Nanobody mutations against AP complex subunit sigma

The site on vertebrate AP complex subunit sigma mixes aromatic and aliphatic side chains with acidic groups and exposed loop backbone. A binder has to cover the nonpolar surface without stranding polar groups away from water. Every structure and outcome here is a computed prediction, with no measurement behind it.

Target sequence: MLRFVLLFSRQGKLRLQQWYRAGAERDKRKAARELMQAVLARKPKMCSFLEWGELKVVYKRYASLYFCCAIEGADNELLTLELIHRYVELLDKYFGSVCELDIIFNFEKAYFILDEFVMGGEIQDTSKKSVLKAIEQADLLQEEDESPRSVLEEMGLA

Starting nanobody: QVQLVETGGGLVQAGGSLRLSCAASGSTSNIILMGWFRQAPGKEREFVATIRWSGGRTYYADSVKGRFTISRDNGKNMVYLQMHSLKPEDTAIYYCAAWVRKDGEPFSEEMYWGQGTQVTVSS

The predicted pose of the binder on its target:
């Protein structure tokens, strides 16, 4: 079972966090901070897998962003890498040439896209086309208005 | 690869209007979005507005929402910032920015800046 997903920048700025198990917010903040530090300290050639307490962590860097999944000991790391790849492909297809600003400005949409193929920590066996169609239908039913934070600060440039 | 040139800055009275233009040249086929930032003396550069090249979705800083409008002309590789109800606090150097996708990989964008154009709003 997938226990949580983190998306964070090279500067350690958390862009998305999804937790599939109940827990105290203090414990979640500590786990996220410690895992980000551990992943960011790893050299570029190191393996995309690491043991982290009783969990296994699977991560992948896509240029400026790290995609990080924590799974239980019996779960398959390679399938988890495929999950990360599928999520990135969905983001790229939805936004059209996805960039970090799309996540910053549309963090709720990034969560919604993840939720369409991961439910309660279980990966849904749905096609990318089916997921994109469901997202398009949800977009027709809602209006989105965002007040962005300082973009340079969010990107770590200021 | 991408060069940005701003025009349209100047001196204007509070409550007035001004329109900034930014021309993109060079390798413009991979532009993802363009936008405006500004920097007042002694302050850090801050976000003003962006527009996505495809589809035209816009985002604004809260400080300019309702007063500024960003628009684009893809055929001319131009982005515009129409400023209304200008305040002395809007005084800054306004920089055009572009995010350009590198090598087709997700999240691989590079950011380019123009030289900036001065906007001065007198009270």
């Amino acid at each position: 079972m997938l226990r949580f997903v983190l998306l964070f920048s090279r500067q350690g700025k958390l862009r998305l966090q999804q937790w599939y198990r109940a827990g105290a917010e203090r414990d979640k903040r500590k786990a996220a901070r410690e895992l980000m530090q551990a992943v960011l300290a790893r050299k570029p050639k190191m393996c995309s897998f690491l043991e982290w307490g009783e969990l296994k962590v699977v991560y992948k860097r896509y240029a400026s962003l790290y995609f990080c999944c924590a799974i239980e000991g019996a779960d398959n790391e390679l399938l988890t890498l495929e999950l990360i790849h599928r999520y990135v492909e969905l983001l790229d297809k939805y936004f059209g040439s996805v960039c970090e600003l799309d996540i910053i400005f549309n963090f709720e949409k990034a969560y919604f896209i993840l939720d369409e193929f991961v439910m309660g920590g279980e990966i849904q066996d749905t096609s990318k086309k089916s997921v994109l169609k469901a997202i398009e239908q949800a977009d027709l039913l809602q209006e989105e208005d965002e007040s962005p934070r300082s973009v340079l600060e969010e990107m770590g440039l200021a | 690869q991408v060069q940005l040139v701003e025009t349209g800055g100047g001196l204007v009275q509070a409550g007035g209007s001004l329109r900034l233009s930014c021309a993109a040249s060079g390798s413009t086929s991979n532009i993802i979005l363009m936008g405006w930032f500004r920097q007042a003396p002694g302050k850090e550069r801050e976000f003003v507005a962006t527009i996505r090249w495809s589809g035209g979705r816009t985002y604004y800083a809260d400080s300019v929402k309702g007063r500024f409008t960003i628009s684009r002309d893809n055929g001319k590789n131009m982005v515009y910032l129409q400023m209304h109800s200008l305040k002395p606090e809007d005084t800054a150097i306004y920089y055009c920015a572009a995010w350009v996708r590198k090598d087709g990989e997700p999240f691989s964008e590079e950011m380019y800046w123009g030289q900036g154009t001065q906007v001065t709003v007198s009270s």

Numbering runs sequentially along each chain, not by an antibody scheme. Mutations are always in the binder, and each trial is compared with the working design, initially the starting nanobody.

Trial 1. Taken on its own, Met111→Trp appears to strongly disfavor predicted binding. This CDR3 methionine grazes target Met155 and Leu157, whereas tryptophan lies against target Leu101, and binder Trp99 gains contact with target Cys99. These contacts do not explain the loss.

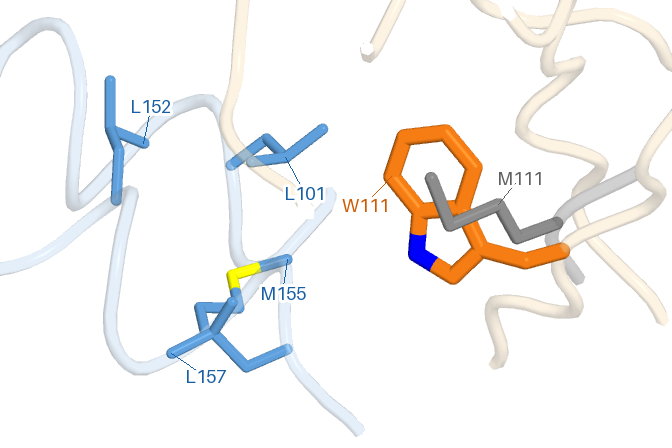
Met111→Trp, with the old side chain in gray, the new in orange, and target Leu101, Leu152, Met155 and Leu157 in blue. Only one of the repeated predictions is pictured each time, with dashes for its possible hydrogen bonds; the text counts only contacts that most of the models share.

Trial 2. In silico, the affinity of Tyr59→Thr/Arg101→Asn/Phe107→Trp/Glu109→Arg declines. In the working design, CDR3 Phe107 sits in a largely hydrophobic pocket that includes target Tyr62, Leu65, Phe67, Val98 and Ile103. The variant docks differently, with Trp107 against target Arg15 and Arg109 paired with target Asp115. Tryptophan may be too large for the pocket, but its effect is not isolated.

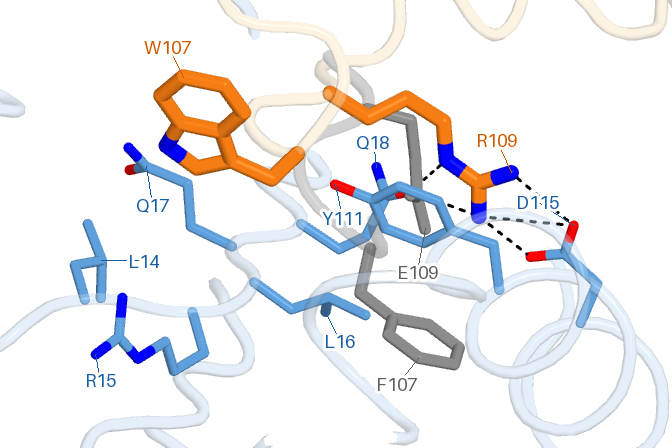
Phe107→Trp/Glu109→Arg near target Arg15, Gln17 and Asp115, with the old binder laid onto the new pose.

Trial 3. For Ile32→Ser/Phe107→Leu/Ser108→Thr/Glu109→Gly, computed binding is far weaker than the working design's. The pocket residue shrinks, and Ile32 and Glu109, both resting on target Cys99, are replaced by small residues. No reliable binding mode emerges, so the new contacts are unknown.

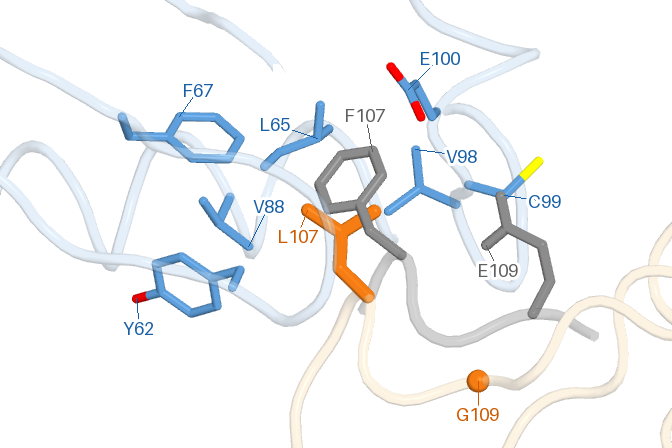
Phe107→Leu/Glu109→Gly with target Tyr62, Phe67, Cys99 and Glu100.

Trial 4. According to the prediction, Arg57→Lys/Tyr59→Asn/Pro106→Asn binds worse. In CDR2, Lys57 takes over Tyr59's hydrogen bond to target Asn106, but the tyrosine's packing against target Phe105 is lost. In CDR3, replacing proline gives up contact with target Val88, and binder Arg101 loses its salt bridge to target Asp92. Either loop could be responsible.

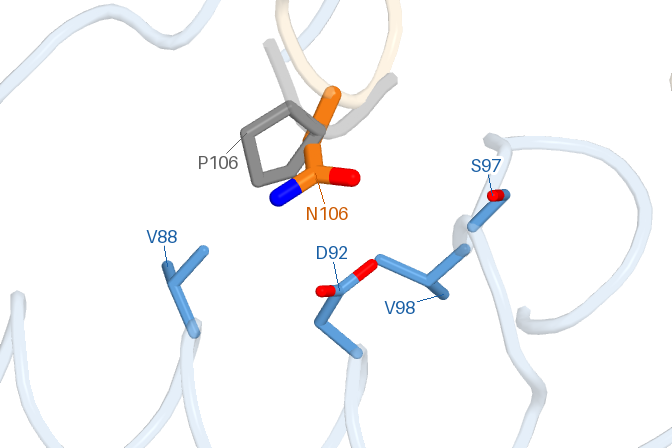
Pro106→Asn with target Val88, Asp92 and Val98.

Trial 5. Modelled binding strength for Arg52→Phe seems lower. The CDR2 arginine pairs with target Asp102 and hydrogen bonds to the backbone of target Phe95, Gly96 and Ser97. Phenylalanine can do neither and rests on target Cys99. Binder Arg57 picks up several of these polar contacts, apparently without compensating fully.

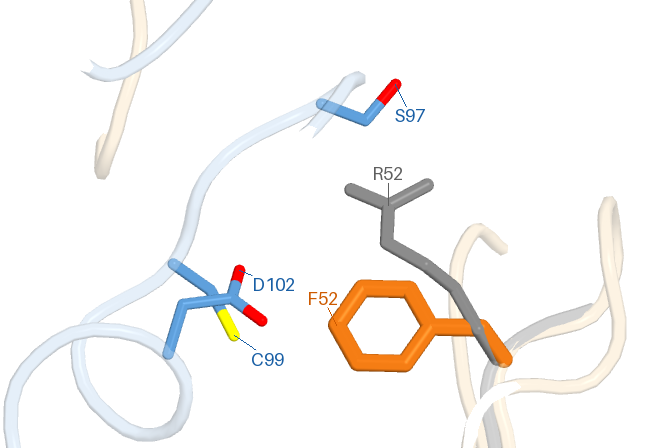
Arg52→Phe near target Ser97, Cys99 and Asp102, with the old binder laid onto the new pose.

Trial 6. By itself, Leu33→Lys is predicted to disfavor binding. This CDR1 position leaves target Leu101 for contact with target Cys99 and a salt bridge to target Asp102, and the pose shifts. The new charge pair seems a poor exchange for nonpolar packing.

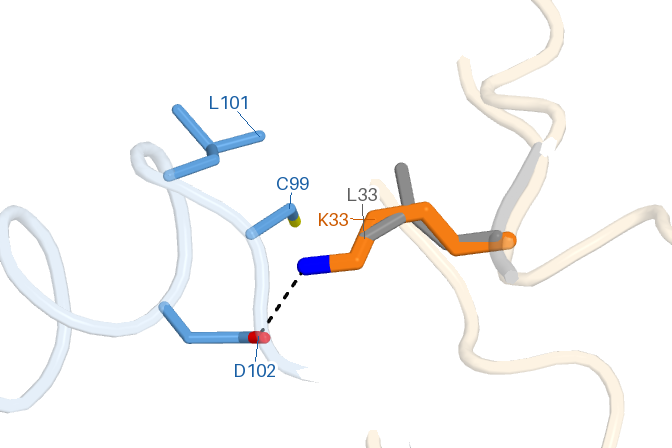
Leu33→Lys with target Cys99, Leu101 and Asp102.

Trial 7. The computed affinity of Leu33→Phe/Tyr59→Asp/Trp99→Asp/Phe107→Tyr falls sharply, and the binder cannot be placed with confidence. Aspartates replace aromatics that cover target Phe105 and Leu101, while the pocket ring gains a hydroxyl. Burying any of these polar groups could be costly.

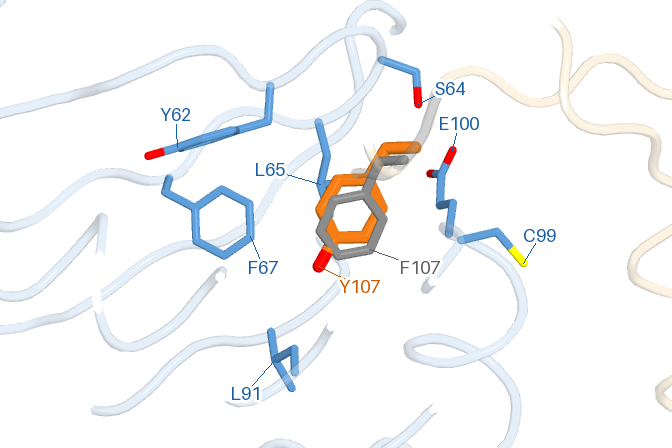
Phe107→Tyr with target Tyr62, Leu65, Phe67 and Leu91.

Trial 8. With Leu33→Ile/Arg101→Trp/Phe107→Leu, predicted binding is weaker. Ile33 keeps target Leu101 and adds Cys99, but Trp101 cannot pair with target Asp92. Leu107 stays in the pocket and gains backbone hydrogen bonds, yet no longer reaches target Glu100 or Ile103, which suggests an incomplete fit.

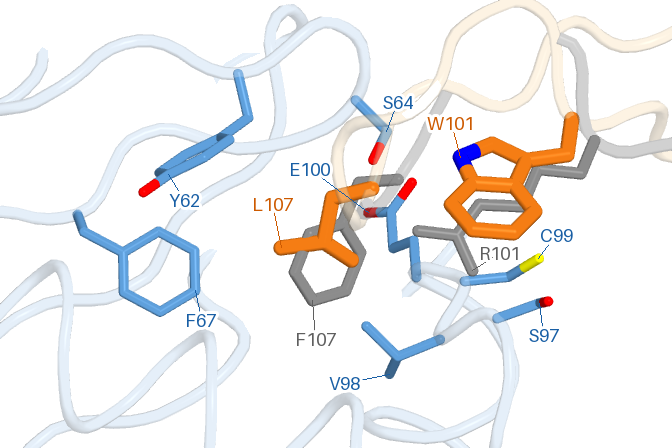
Phe107→Leu/Arg101→Trp with target Tyr62, Phe67, Ser97 and Val98.

Trial 9. Phe107→Ile is predicted to bind far worse, with no dependable pose. Here the pocket position changes alone. Isoleucine is also hydrophobic, so the pocket probably needs the reach and flat shape of the phenyl ring as well.

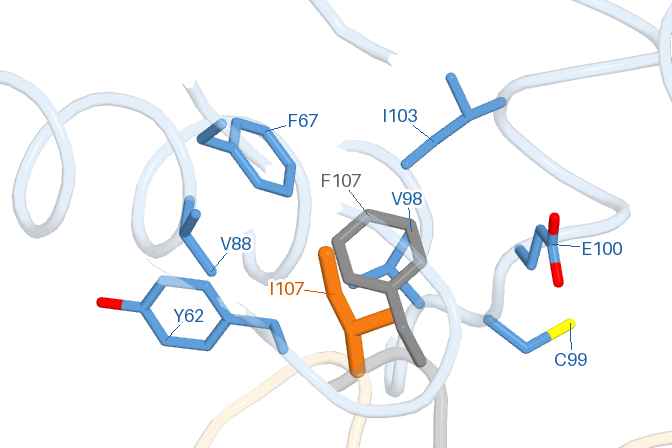
Phe107→Ile with target Tyr62, Phe67, Val98 and Ile103.

Trial 10. Expected binding strength for Leu33→Ile/Tyr59→Ile/Phe107→Gly is far lower, and the docking is uncertain. Glycine leaves nothing to fill the pocket, a likely cause, although Ile59 also lacks the hydroxyl available for bonding to target Asn106.

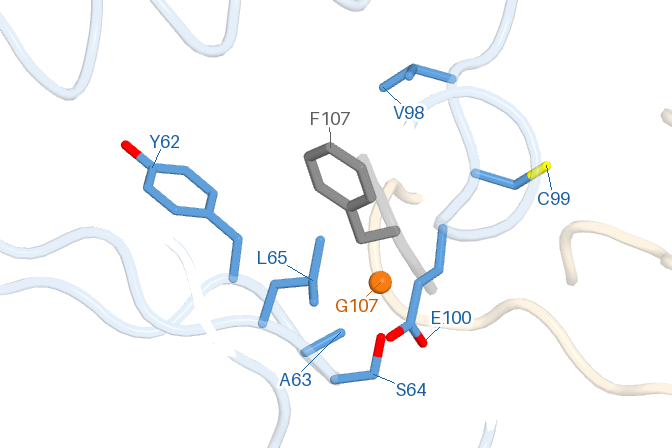
Phe107→Gly near target Tyr62, Leu65 and Val98, with the variant laid onto the earlier design's pose.

Trial 11. Taken on its own, Arg52→Lys appears to favor predicted binding. Lysine keeps the salt bridge to target Asp102 and the hydrogen bonds to the target loop's backbone, giving up only the packing against target Phe95. Its compact charged tip may fit more easily, though the contacts show no clear gain. Lys52 enters the working design.

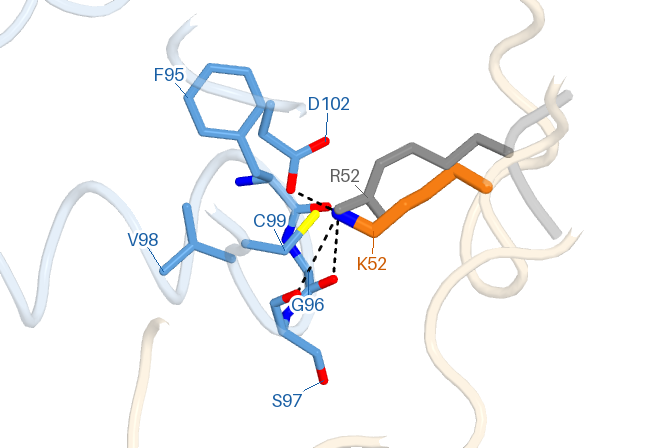
Arg52→Lys with target Phe95, Gly96, Ser97 and Asp102.

Trial 12. In silico, the affinity of Leu33→Ala/Lys52→Arg/Phe107→Leu/Glu109→Leu drops steeply. Besides undoing the lysine, this set trims the side chains that meet target Leu101 and the pocket. The resulting pose is too uncertain to show which change matters most.

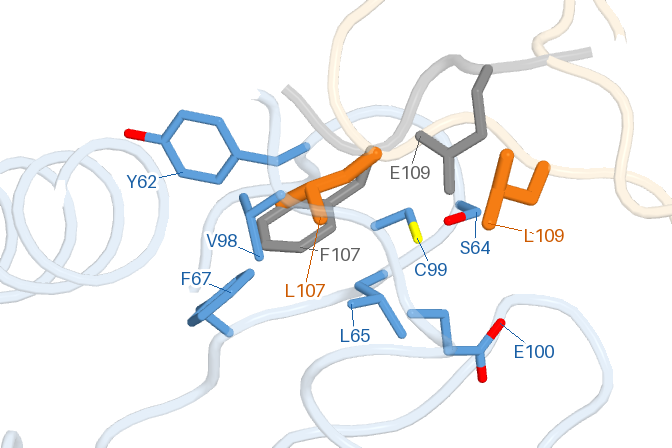
Phe107→Leu/Glu109→Leu with target Tyr62, Phe67, Cys99 and Glu100.

Trial 13. For Thr50→Ile/Arg101→Val/Glu105→Lys/Phe107→Leu, modelled binding is weaker. Ile50 in CDR2 adds packing against target Leu101 and Phe105, but Val101 loses the bridge to target Asp92, and Lys105 finds no stable partner. Leu107 again falls short of target Ile103. The losses seem to outweigh the added packing.

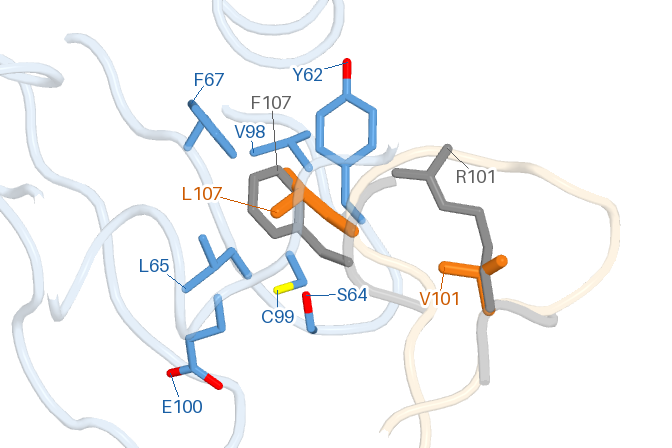
Phe107→Leu/Arg101→Val with target Tyr62, Leu65, Phe67 and Val98.

Trial 14. According to the prediction, Pro106→Ile binds worse. Both residues touch target Val88 and Asp92, so the contacts offer no explanation. Proline's restricted backbone may help hold the neighboring binder Phe107 in position.

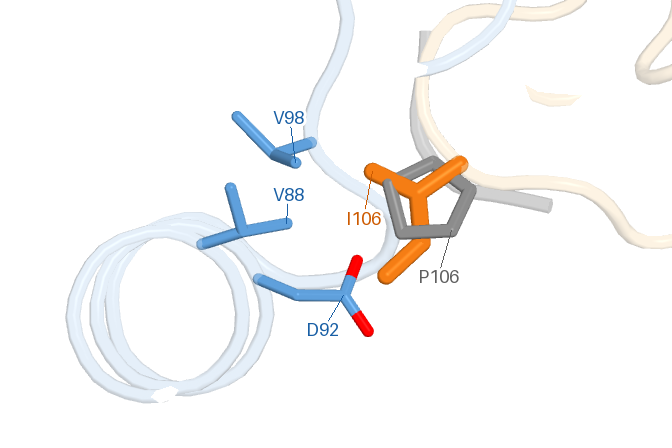
Pro106→Ile with target Val88, Asp92 and Val98.

Trial 15. Computed binding strength for Leu33→Ile/Arg57→Pro/Pro106→Glu seems lower. Ile33 adds contact with target Cys99, and Pro57 gives up only glancing contacts. Glu106 keeps proline's partners and adds target Val98, but it brings a negative charge close to target Asp92. Repulsion and a looser loop are both plausible costs.

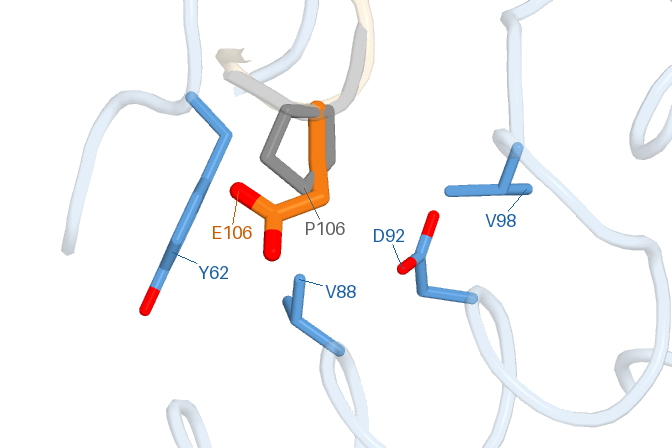
Pro106→Glu with target Tyr62, Val88, Asp92 and Val98.

Trial 16. Taken together, Ile32→Ala/Arg101→Leu/Lys102→Arg appears to favor predicted binding. Ala32 in CDR1 largely withdraws from target Ser97 and Cys99. Binder Leu101 still touches target Ser97 but loses the bridge to Asp92, and binder Arg102, like the lysine before it, has no lasting partner. Binder Lys52 and Pro106 gain some packing, yet the contacts do not readily explain the improvement. All three mutations carry forward.

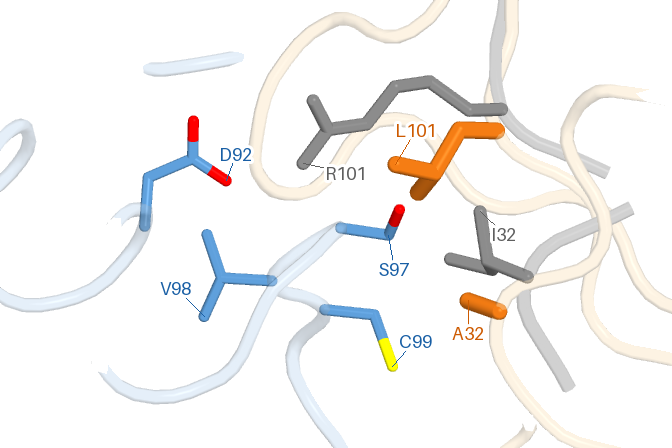
Arg101→Leu/Ile32→Ala with target Asp92, Ser97 and Cys99.

Trial 17. In silico, the affinity of Leu33→Ile/Thr58→Ser/Leu101→Arg/Ser108→Gly improves over the working design. The restored Arg101 pairs with target Asp92, hydrogen bonds to the backbone of target Val98, and lies along target Ser97 and Cys99. Contacts at the other three positions are unchanged, making arginine a plausible contributor, though it is not tested alone. All four mutations are kept.

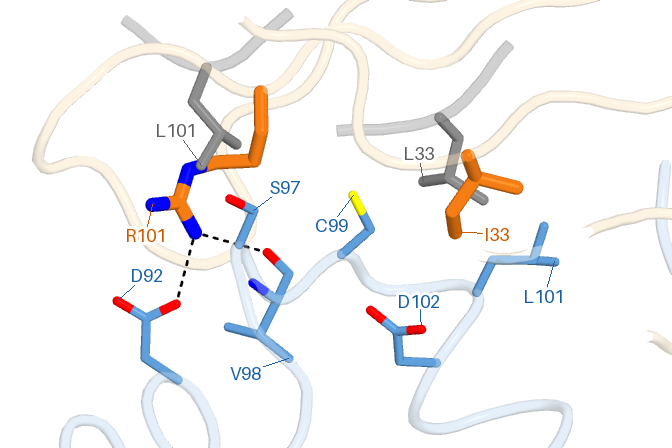
Leu101→Arg/Leu33→Ile with target Asp92, Val98, Cys99 and Leu101.

Trial 18. With Lys52→Arg/Tyr59→Arg/Trp99→Leu/Arg102→Lys, predicted binding is far weaker. Arg52 still pairs with target Asp102, while Arg59 trades target Asn106 for Asp145. Leu99 meets target Leu101 and Met155 as tryptophan does, but with a smaller surface, and Lys102 makes no persistent contact. The cost cannot be assigned to one mutation.

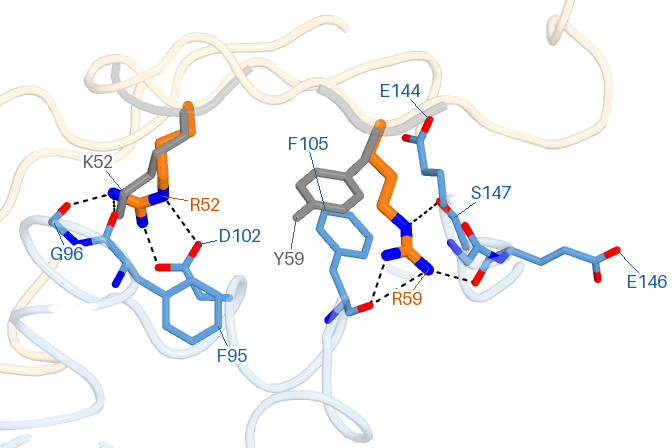
Lys52→Arg/Tyr59→Arg with target Phe95, Asp102, Phe105 and Asp145.

The best design overall comes from trial 17 and differs from the start by Ile32→Ala/Leu33→Ile/Arg52→Lys/Thr58→Ser/Lys102→Arg/Ser108→Gly. Its predicted binding is far better than the starting nanobody's, and its interface is modelled with confidence.

Final sequence: QVQLVETGGGLVQAGGSLRLSCAASGSTSNIAIMGWFRQAPGKEREFVATIKWSGGRSYYADSVKGRFTISRDNGKNMVYLQMHSLKPEDTAIYYCAAWVRRDGEPFGEEMYWGQGTQVTVSS

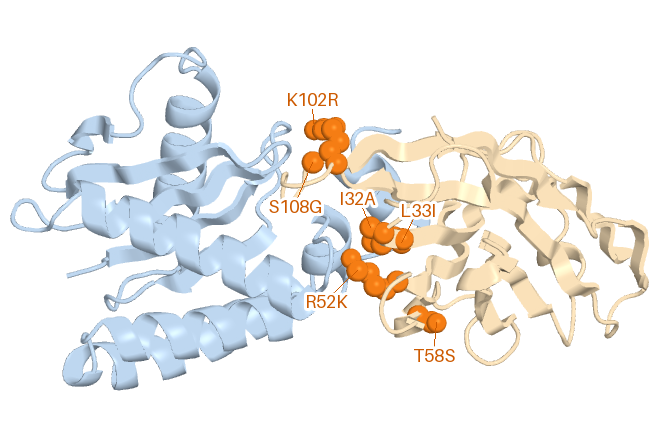
The whole final complex, with the target in pale blue, the binder in pale orange, and side chains that differ from the start as orange spheres.

The predictions favor a binder anchored by Phe107 in the pocket around target Tyr62, Leu65, Phe67 and Ile103, with Pro106 beside it in CDR3. At binder position 52 they favor a positive hydrogen bond donor, lysine over arginine, facing target Asp102 and the loop backbone. Binder Arg101 complements target Asp92, although one improved variant does without it.

Around this core, the favored design covers target Leu101 with an aliphatic residue at binder position 33 and with Trp99, and uses Tyr59 to meet target Phe105 and Asn106. The evidence for those two aromatics comes only from combined mutations. The predictions argue against replacing binder Phe107 or Pro106, even with another hydrophobic residue, and against lysine at 33, phenylalanine at 52 or tryptophan at 111.